# Side-chain choices for a nanobody against an archaeal ParE toxin

The site on ParE, the toxin of an archaeal type II parDE toxin–antitoxin system, posed a mixed chemical problem. Its strands offered hydrophobic side chains and free backbone groups, while acidic residues lay close by on both strand and helix. A nanobody had to cover the nonpolar surface without stranding polar groups. All structures and outcomes here were computed, and none was confirmed by experiment.

Target sequence: MASGDQKFEVFLSDDALAALNGLDKPLRERVKKRLEALAMLRPARTLKKHPDVWVLEIGDYRALYLINKVAKTRTVFFIGSHKG

Starting nanobody: DVQLVESGGGLVQPGGSLRLSCAASGRTFSRRVTGWFRQAPGKEREFVVAIFWDGNTIDAVSLEGRFTISRDNAKNTVYLQINSLRPEDTAVYYCASWSLYRLSNLDDYVKKRYWGQGTLVTVSS

A model of the two together, with the target as the first chain:
């Protein structure tokens, strides 16, 4: 079936991938599953100081990502804890 | 593989502007990020700004928009425009390039950032 307006492709920067791989396995699997949801998820909020940067909350962690609606991509460039 | 060459550094008075260039060669894939970093004497290298393959940009919030990145794909070159220069902007400026990784297929992950040699910007009277 031809799929001209498919879900978003999700990419990770090298830093985001390193952060993901550094998590303990149960948390890593949970975070990865949440990142996979970015393919279809409705974006909810941005950073105050950076209105083009979107935030995905994942328990005590957050992922920061960019959206390109023309390319249909969402690119995660940061994964880190809220502080603790 | 990617090779990066910066140019455009020099001595500038406070309040002035500079445009740095980062010419890339060997770059064959569209899924890359090009970014600028700087390192002042005695300090660690810090992120300045990056441009993603799809045209999105991210800058360091602390620099408050004085640093603007742009790209000329025909020349395979990325530019850093630095405005309202201050003495604290004195640093060696480096460009770097790295890949993005598709979440659905991480099997061929190879972490590799490519770095230029750096270009010195000195802001002094």
């Amino acid at each position: 079936m031809a799929s001209g307006d498919q879900k978003f492709e999700v990419f990770l920067s090298d830093d985001a991938l390193a952060a993901l791989n550094g998590l303990d396995k149960p948390l890593r699997e949970r975070v990865k599953k949440r990142l996979e949801a970015l393919a279809m998820l409705r974006p909810a909020r941005t950073l105050k100081k950076h209105p083009d940067v979107w935030v995905l909350e994942i328990g005590d962690y957050r992922a920061l990502y960019l959206i390109n609606k023309v390319a249909k991509t969402r690119t995660v460039f940061f994964i880190g804890s809220h502080k603790g | 593989d990617v090779q990066l060459v910066e140019s455009g550094g020099g001595l500038v008075q406070p309040g002035g502007s500079l445009r740095l260039s980062c010419a890339a060669s060997g770059r064959t894939f569209s899924r890359r990020v090009t970014g600028w970093f700087r390192q002042a004497p005695g300090k660690e290298r810090e992120f300045v700004v990056a441009i993603f393959w799809d045209g999105n940009t991210i800058d360091a919030v602390s620099l408050e928009g004085r640093f603007t990145i742009s790209r000329d794909n025909a020349k395979n070159t990325v530019y850093l425009q630095i405005n309202s220069l201050r003495p604290e902007d004195t640093a060696v400026y480096y460009c770097a390039s790295w890949s993005l990784y598709r979440l659905s297929n991480l099997d061929d992950y190879v972490k590799k950032r490519y770095w230029g040699q750096g270009t010195l910007v000195t802001v002094s009277s």

Numbering runs sequentially along each chain and follows no antibody scheme. Each trial made one binder mutation in the best design so far, called the reference.

## 1. Ile58→Tyr

With Ile58→Tyr introduced, predicted affinity for the target fell sharply. In CDR2 of the starting design, Ile58 rested against the target's Leu66 and Phe77. The tyrosine variant could not be placed reliably on the target, so its contacts offered no explanation. The starting design remained the reference.

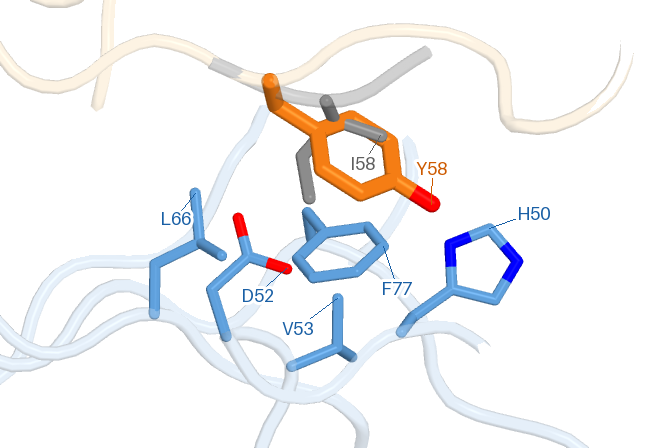
Ile58→Tyr is shown with the old side chain in gray, the new one in orange, and target residues His50, Asp52, Val53, Leu66 and Phe77 in blue. In every panel, a dashed line is a polar contact in that particular model; some don't hold up in repeat predictions, and the text doesn't count them.

## 2. Leu100→Val

Introducing Leu100→Val raised predicted binding. Leu100 in CDR3 had touched the target's strand residues Phe11, Ser13 and Thr75, whereas valine kept only Phe11. The binder's Trp53 gained contact with target Phe11 and left Ala71, and its Ile58 lost target Leu66. The shorter side chain may have made room for the tryptophan to settle against Phe11. This variant became the reference.

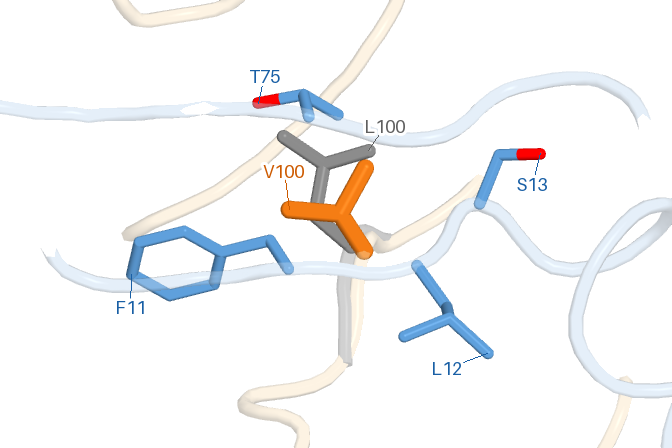
Leu100→Val is shown with target residues Phe11, Leu12, Ser13 and Thr75.

## 3. Asn56→Ser

The binder with Asn56→Ser was predicted to be comparable to the reference. Asn56 in CDR2 lay against the target's Leu66 and hydrogen-bonded to the backbone of Ile67. Serine kept the packing without the bond, while binder Ile58 picked up target Val53. A small polar residue apparently sufficed here, but the reference kept asparagine.

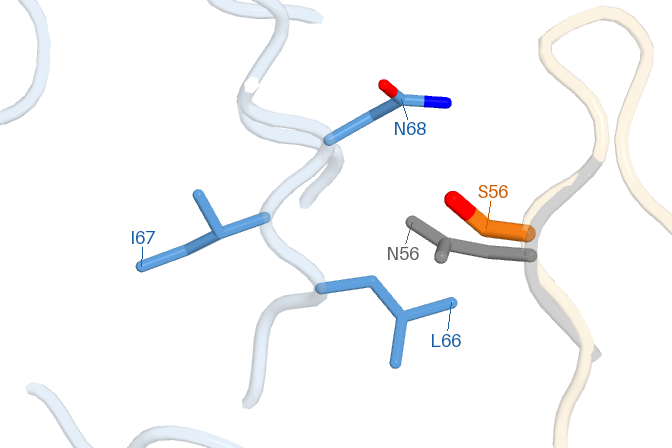
Asn56→Ser is shown beside target residues Leu66, Ile67 and Asn68.

## 4. Asn56→Val

Our calculations indicated that Asn56→Val strongly disfavored complex formation. Valine touched the target's Leu66 and Asn68 but lost the bond to Ile67, and binder Ile58 again reached target Val53. Serine had given up the same bond harmlessly, so the likelier problem was a branched, nonpolar group beside the target's polar backbone. The mutation was dropped.

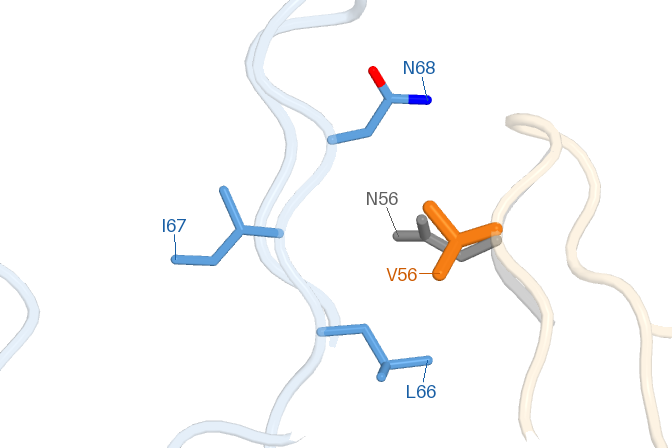
Asn56→Val is shown beside target residues Leu66, Ile67 and Asn68.

## 5. Ile58→Tyr

For predicted binding, Ile58→Tyr was inconsequential in the reference carrying Val100. Isoleucine here contacted the target's His50 and Phe77, and tyrosine added Val53 and Leu66. The wider coverage brought no clear benefit, and the mutation was not kept. Its contrast with trial 1 suggested that tolerance for the ring depended on the residue at binder position 100.

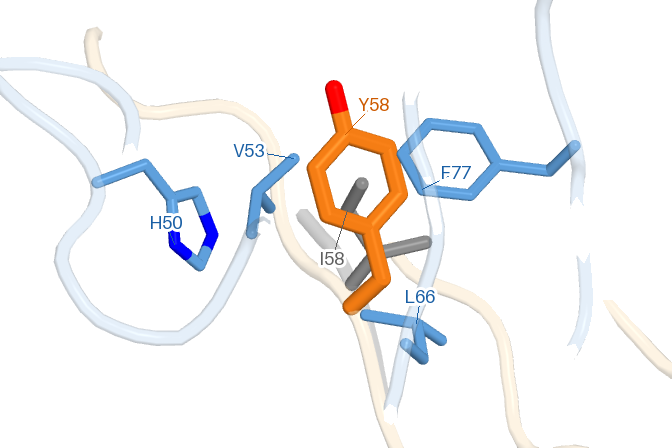
Ile58→Tyr is shown among target residues His50, Val53, Leu66 and Phe77.

## 6. Asn56→Phe

With the reference as the baseline, Asn56→Phe greatly lowered predicted affinity. Asparagine had fitted against the target's Leu66 and the Ile67 backbone, but the phenylalanine variant yielded no trustworthy bound arrangement. A site suited to compact polar residues would account for this, although no new contacts could confirm it. Asn56 stayed.

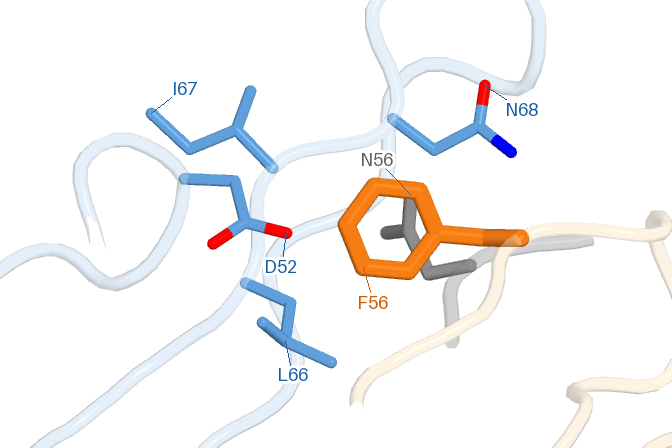
Asn56→Phe is shown with target residues Asp52, Leu66, Ile67 and Asn68.

## 7. Arg113→Glu

With Arg113→Glu introduced, computed affinity fell steeply. Arg113 in CDR3 formed salt bridges with Asp14 and Asp15 on a target helix, whereas glutamate only grazed Asp14. Reversing the charge removed those attractions and probably added repulsion from the acidic pair. The reference kept arginine.

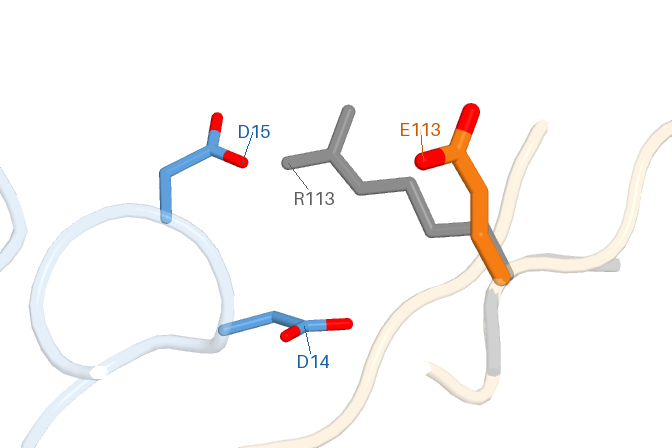
Arg113→Glu is shown with target residues Asp14 and Asp15.

## 8. Arg102→Tyr

Introducing Arg102→Tyr lowered predicted binding. Arg102 in CDR3 both paired with the target's Glu9 and leaned on Phe11 of the same strand. Tyrosine preserved the Phe11 contact but had no positive charge to offer Glu9, which likely explained the decline. The mutation was not carried forward.

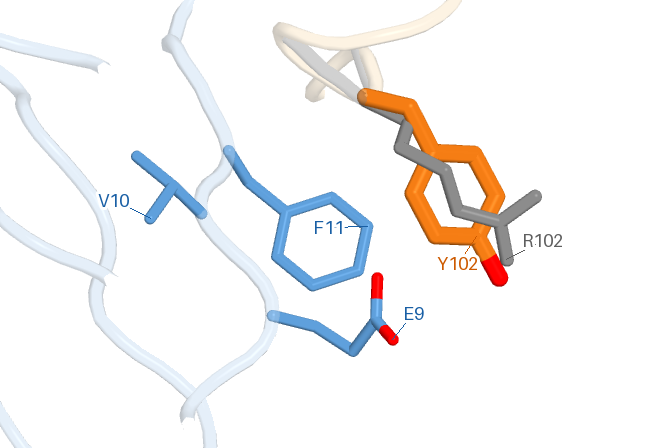
Arg102→Tyr is shown with target residues Glu9, Val10 and Phe11.

## 9. Arg31→Thr

The binder with Arg31→Thr roughly matched the reference in predicted binding. Arg31 in CDR1 had formed a salt bridge with target Glu9 in the starting design, but in the reference it only rested on Phe11. Threonine scarcely reached that ring, while binder Arg102 gained packing against target Glu9. Position 31 therefore seemed peripheral, and the reference was unchanged.

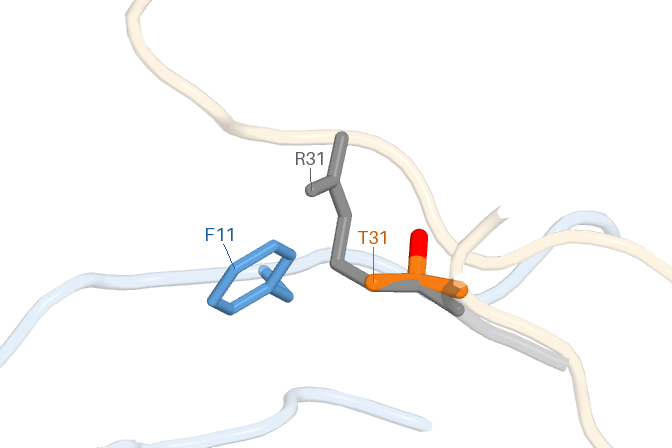
Arg31→Thr is shown with target residue Phe11.

## 10. Arg102→Trp

Our calculations indicated that Arg102→Trp disfavored complex formation. Like tyrosine, tryptophan retained contact with the target's Phe11 and forfeited the salt bridge to Glu9. The agreement between these aromatic variants suggested that ring surface could not replace the charge pair. Arg102 stayed.

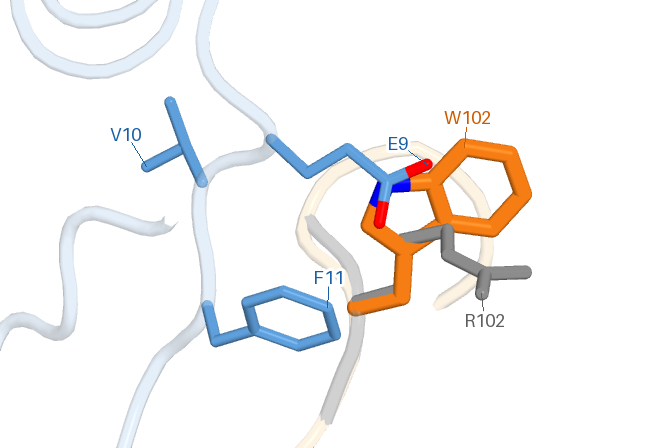
Arg102→Trp is shown with target residues Glu9, Val10 and Phe11.

## 11. Tyr101→Lys

For modelled binding, Tyr101→Lys made little difference. Lysine at this CDR3 position preserved the main-chain hydrogen bond with target Leu12 and the packing against Leu17, but lost the contact with Asp14. Binder Ile58 also gained target Val53. The position probably worked largely through its backbone, with lysine's methylene groups standing in for the ring. The reference kept tyrosine.

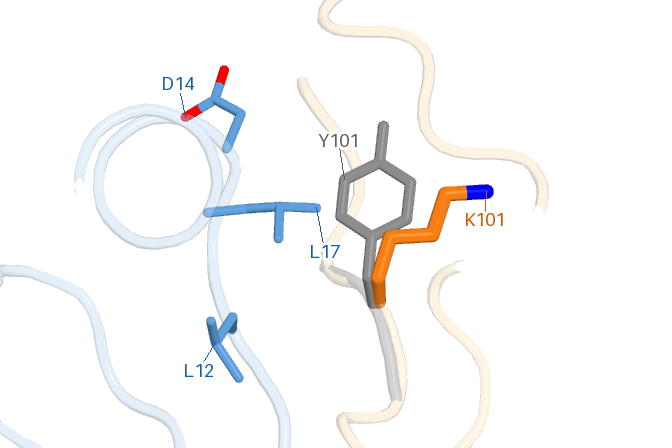
Tyr101→Lys is shown with target residues Leu12, Asp14 and Leu17.

## 12. Trp53→Leu

Against the reference, Trp53→Leu lowered predicted affinity by a wide margin. Trp53 in CDR2 spanned the target's strand residues Phe11, Thr73 and Thr75, while leucine held no lasting contact with the target. The smaller side chain presumably lacked the reach and flat face needed to cover this patch. The mutation was dropped.

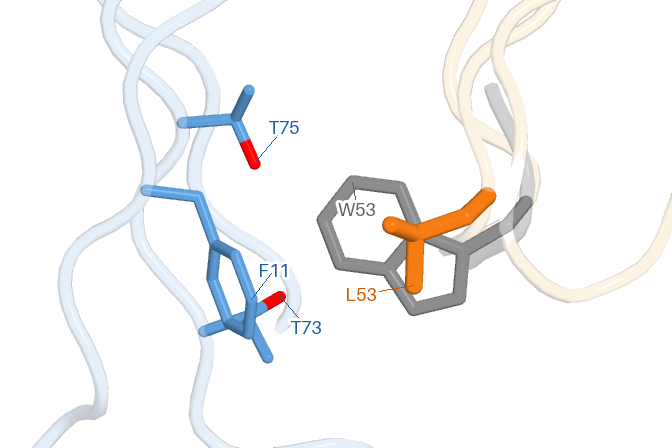
Trp53→Leu is shown with target residues Phe11, Thr73 and Thr75.

## 13. Trp98→His

With Trp98→His introduced, predicted affinity fell. Trp98 in CDR3 lay against target Asp14. Histidine kept that contact, added a hydrogen bond to the same residue and touched target Ser13, so the contacts alone did not explain the loss. The larger indole may have helped support the loop, and the reference retained it.

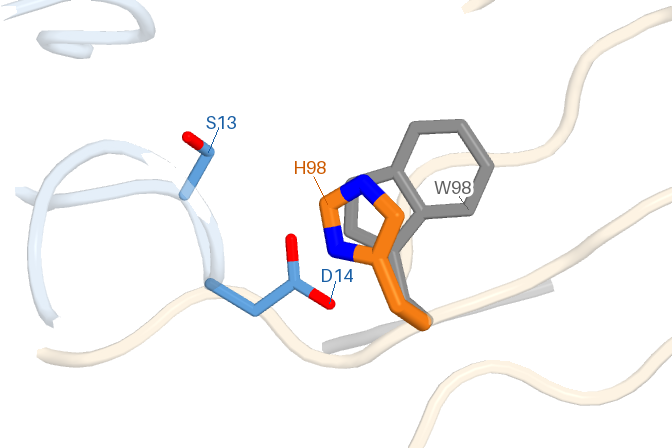
Trp98→His is shown with target residues Ser13 and Asp14.

## 14. Asp108→Tyr

Introducing Asp108→Tyr raised predicted binding. Asp108 in CDR3 had no persistent partner on the target. Tyrosine packed against the target's helical residues Asn21 and Lys32, and its backbone hydrogen-bonded to Asn21.

The surrounding loop changed too. Binder Tyr101, Leu106 and Val110 gained contacts with target Ser13, Leu12 and Asp14, respectively, while binder Tyr109 left target Leu17. Exchanging a strongly hydrated carboxylate for a ring may have let this stretch lie closer to the helices. The variant, carrying Val100 and Tyr108, became the reference.

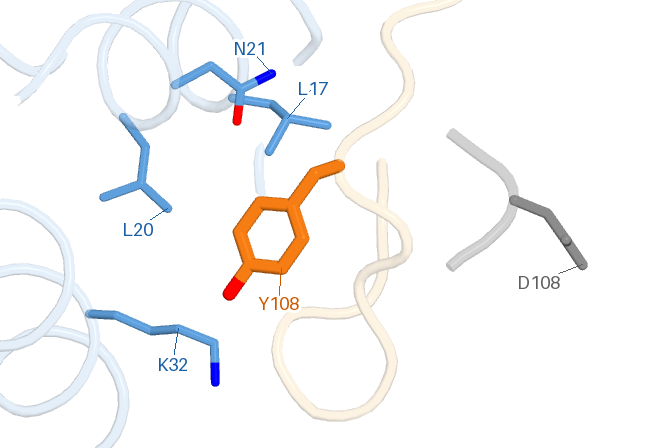
Asp108→Tyr is shown with target residues Leu17, Leu20, Asn21 and Lys32, the old binder being superimposed on the new pose.

## 15. Val110→Tyr

The binder with Val110→Tyr was predicted to be weaker than the reference. Val110 in CDR3 sat against Asp14, Leu17 and Ala18 on a target helix, whereas tyrosine found no stable contact. Binder Tyr108 also lost its bond and packing with target Asn21, and binder Tyr101 left target Ser13. The ring was probably too large for the space and displaced the loop. Val110 stayed.

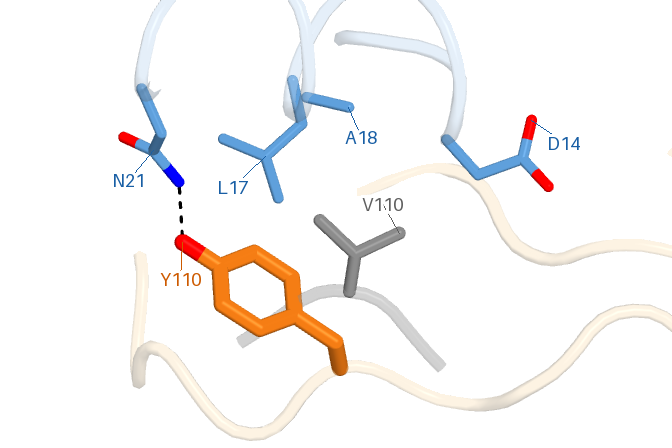
Val110→Tyr is shown with target residues Asp14, Leu17, Ala18 and Asn21.

## 16. Val110→Ile

Our calculations indicated that Val110→Ile disfavored complex formation. Although only a methylene larger, isoleucine kept none of valine's contacts with the target helix. Binder Tyr108 lost its bond to target Asn21 and its packing on Lys32, and binder Tyr101 again left target Ser13. Together with the tyrosine result, this suggested a tight size limit. The reference was unchanged.

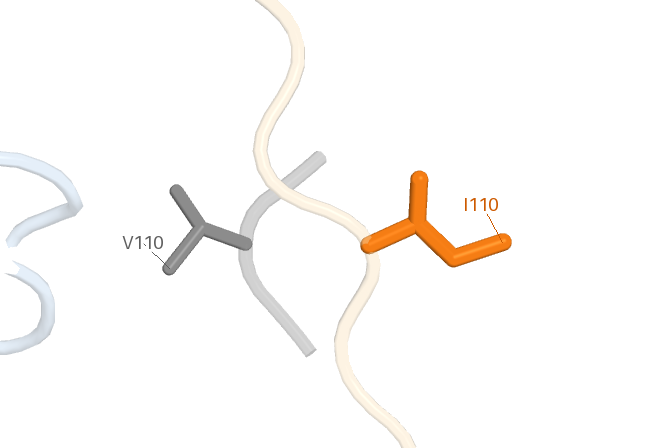
Val110→Ile is shown with the old binder superimposed on the new pose and no target residue near enough to draw.

## 17. Asn56→Glu

For predicted binding, Asn56→Glu was very harmful. Glutamate touched target Asn68 but gave up both Leu66 and the bond to Ile67. Elsewhere, binder Trp53 lost target Thr75, binder Asp59 lost its backbone bond to target His50, and binder Tyr108 lost target Lys32. A longer, charged side chain probably fitted poorly where compact neutral polar ones had sat, shifting the wider interface. The mutation was dropped.

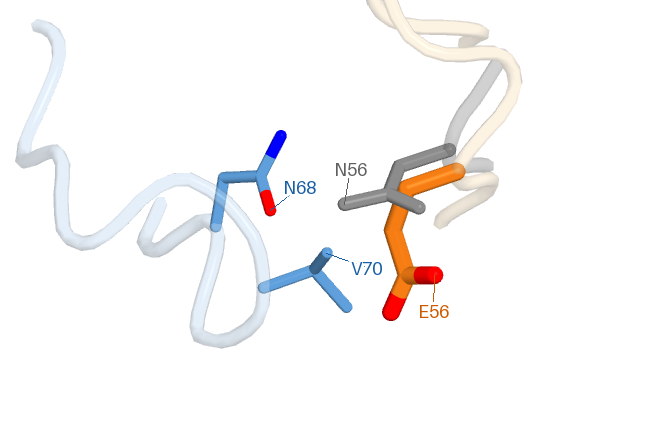
Asn56→Glu is shown with target residues Asn68 and Val70, the old binder being superimposed on the new pose.

## The best design and what the target favored

The best design came from trial 14 and carried Leu100→Val and Asp108→Tyr. It ranked far above the starting design in predicted binding, and its interface was modelled with confidence.

Final nanobody: DVQLVESGGGLVQPGGSLRLSCAASGRTFSRRVTGWFRQAPGKEREFVVAIFWDGNTIDAVSLEGRFTISRDNAKNTVYLQINSLRPEDTAVYYCASWSVYRLSNLDYYVKKRYWGQGTLVTVSS

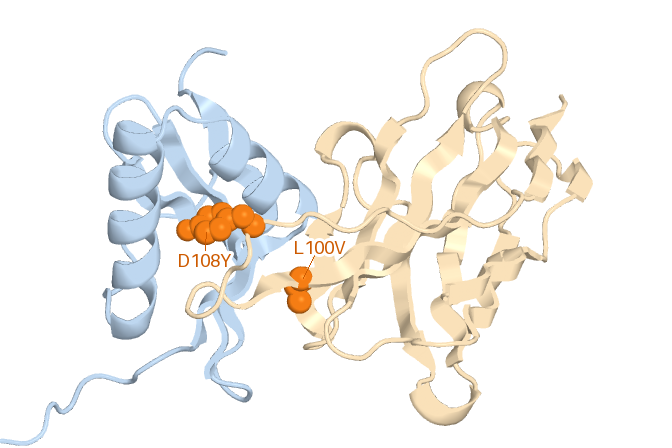
The final complex is shown with the target in pale blue, the binder in pale orange, and the side chains from Leu100→Val and Asp108→Tyr as orange spheres.

The predictions favored a CDR3 that paired with the target's backbone, with binder Ser99, Tyr101 and Leu103 bonding to target Asp14, Leu12 and Val10, respectively. Binder Leu103 also packed between strand and helix, and binder Phe52 covered target Leu66, Thr75 and Phe77, although neither was varied.

Among the binder positions tested, the predictions favored broad aromatic rings at 53 and 98, and arginines at 102 and 113 facing the target's Glu9 and its Asp14–Asp15 pair. They preferred compact valines at 100 and 110, tyrosine over aspartate at 108, and a small neutral polar residue, asparagine or serine, at 56. Threonine at 31 and lysine at 101 were tolerated, as was tyrosine at 58 once Val100 was present.

The predictions argued against removing the positive charge at 102 or reversing it at 113, shrinking Trp53 or Trp98, enlarging Val110, and placing a nonpolar or acidic side chain at 56.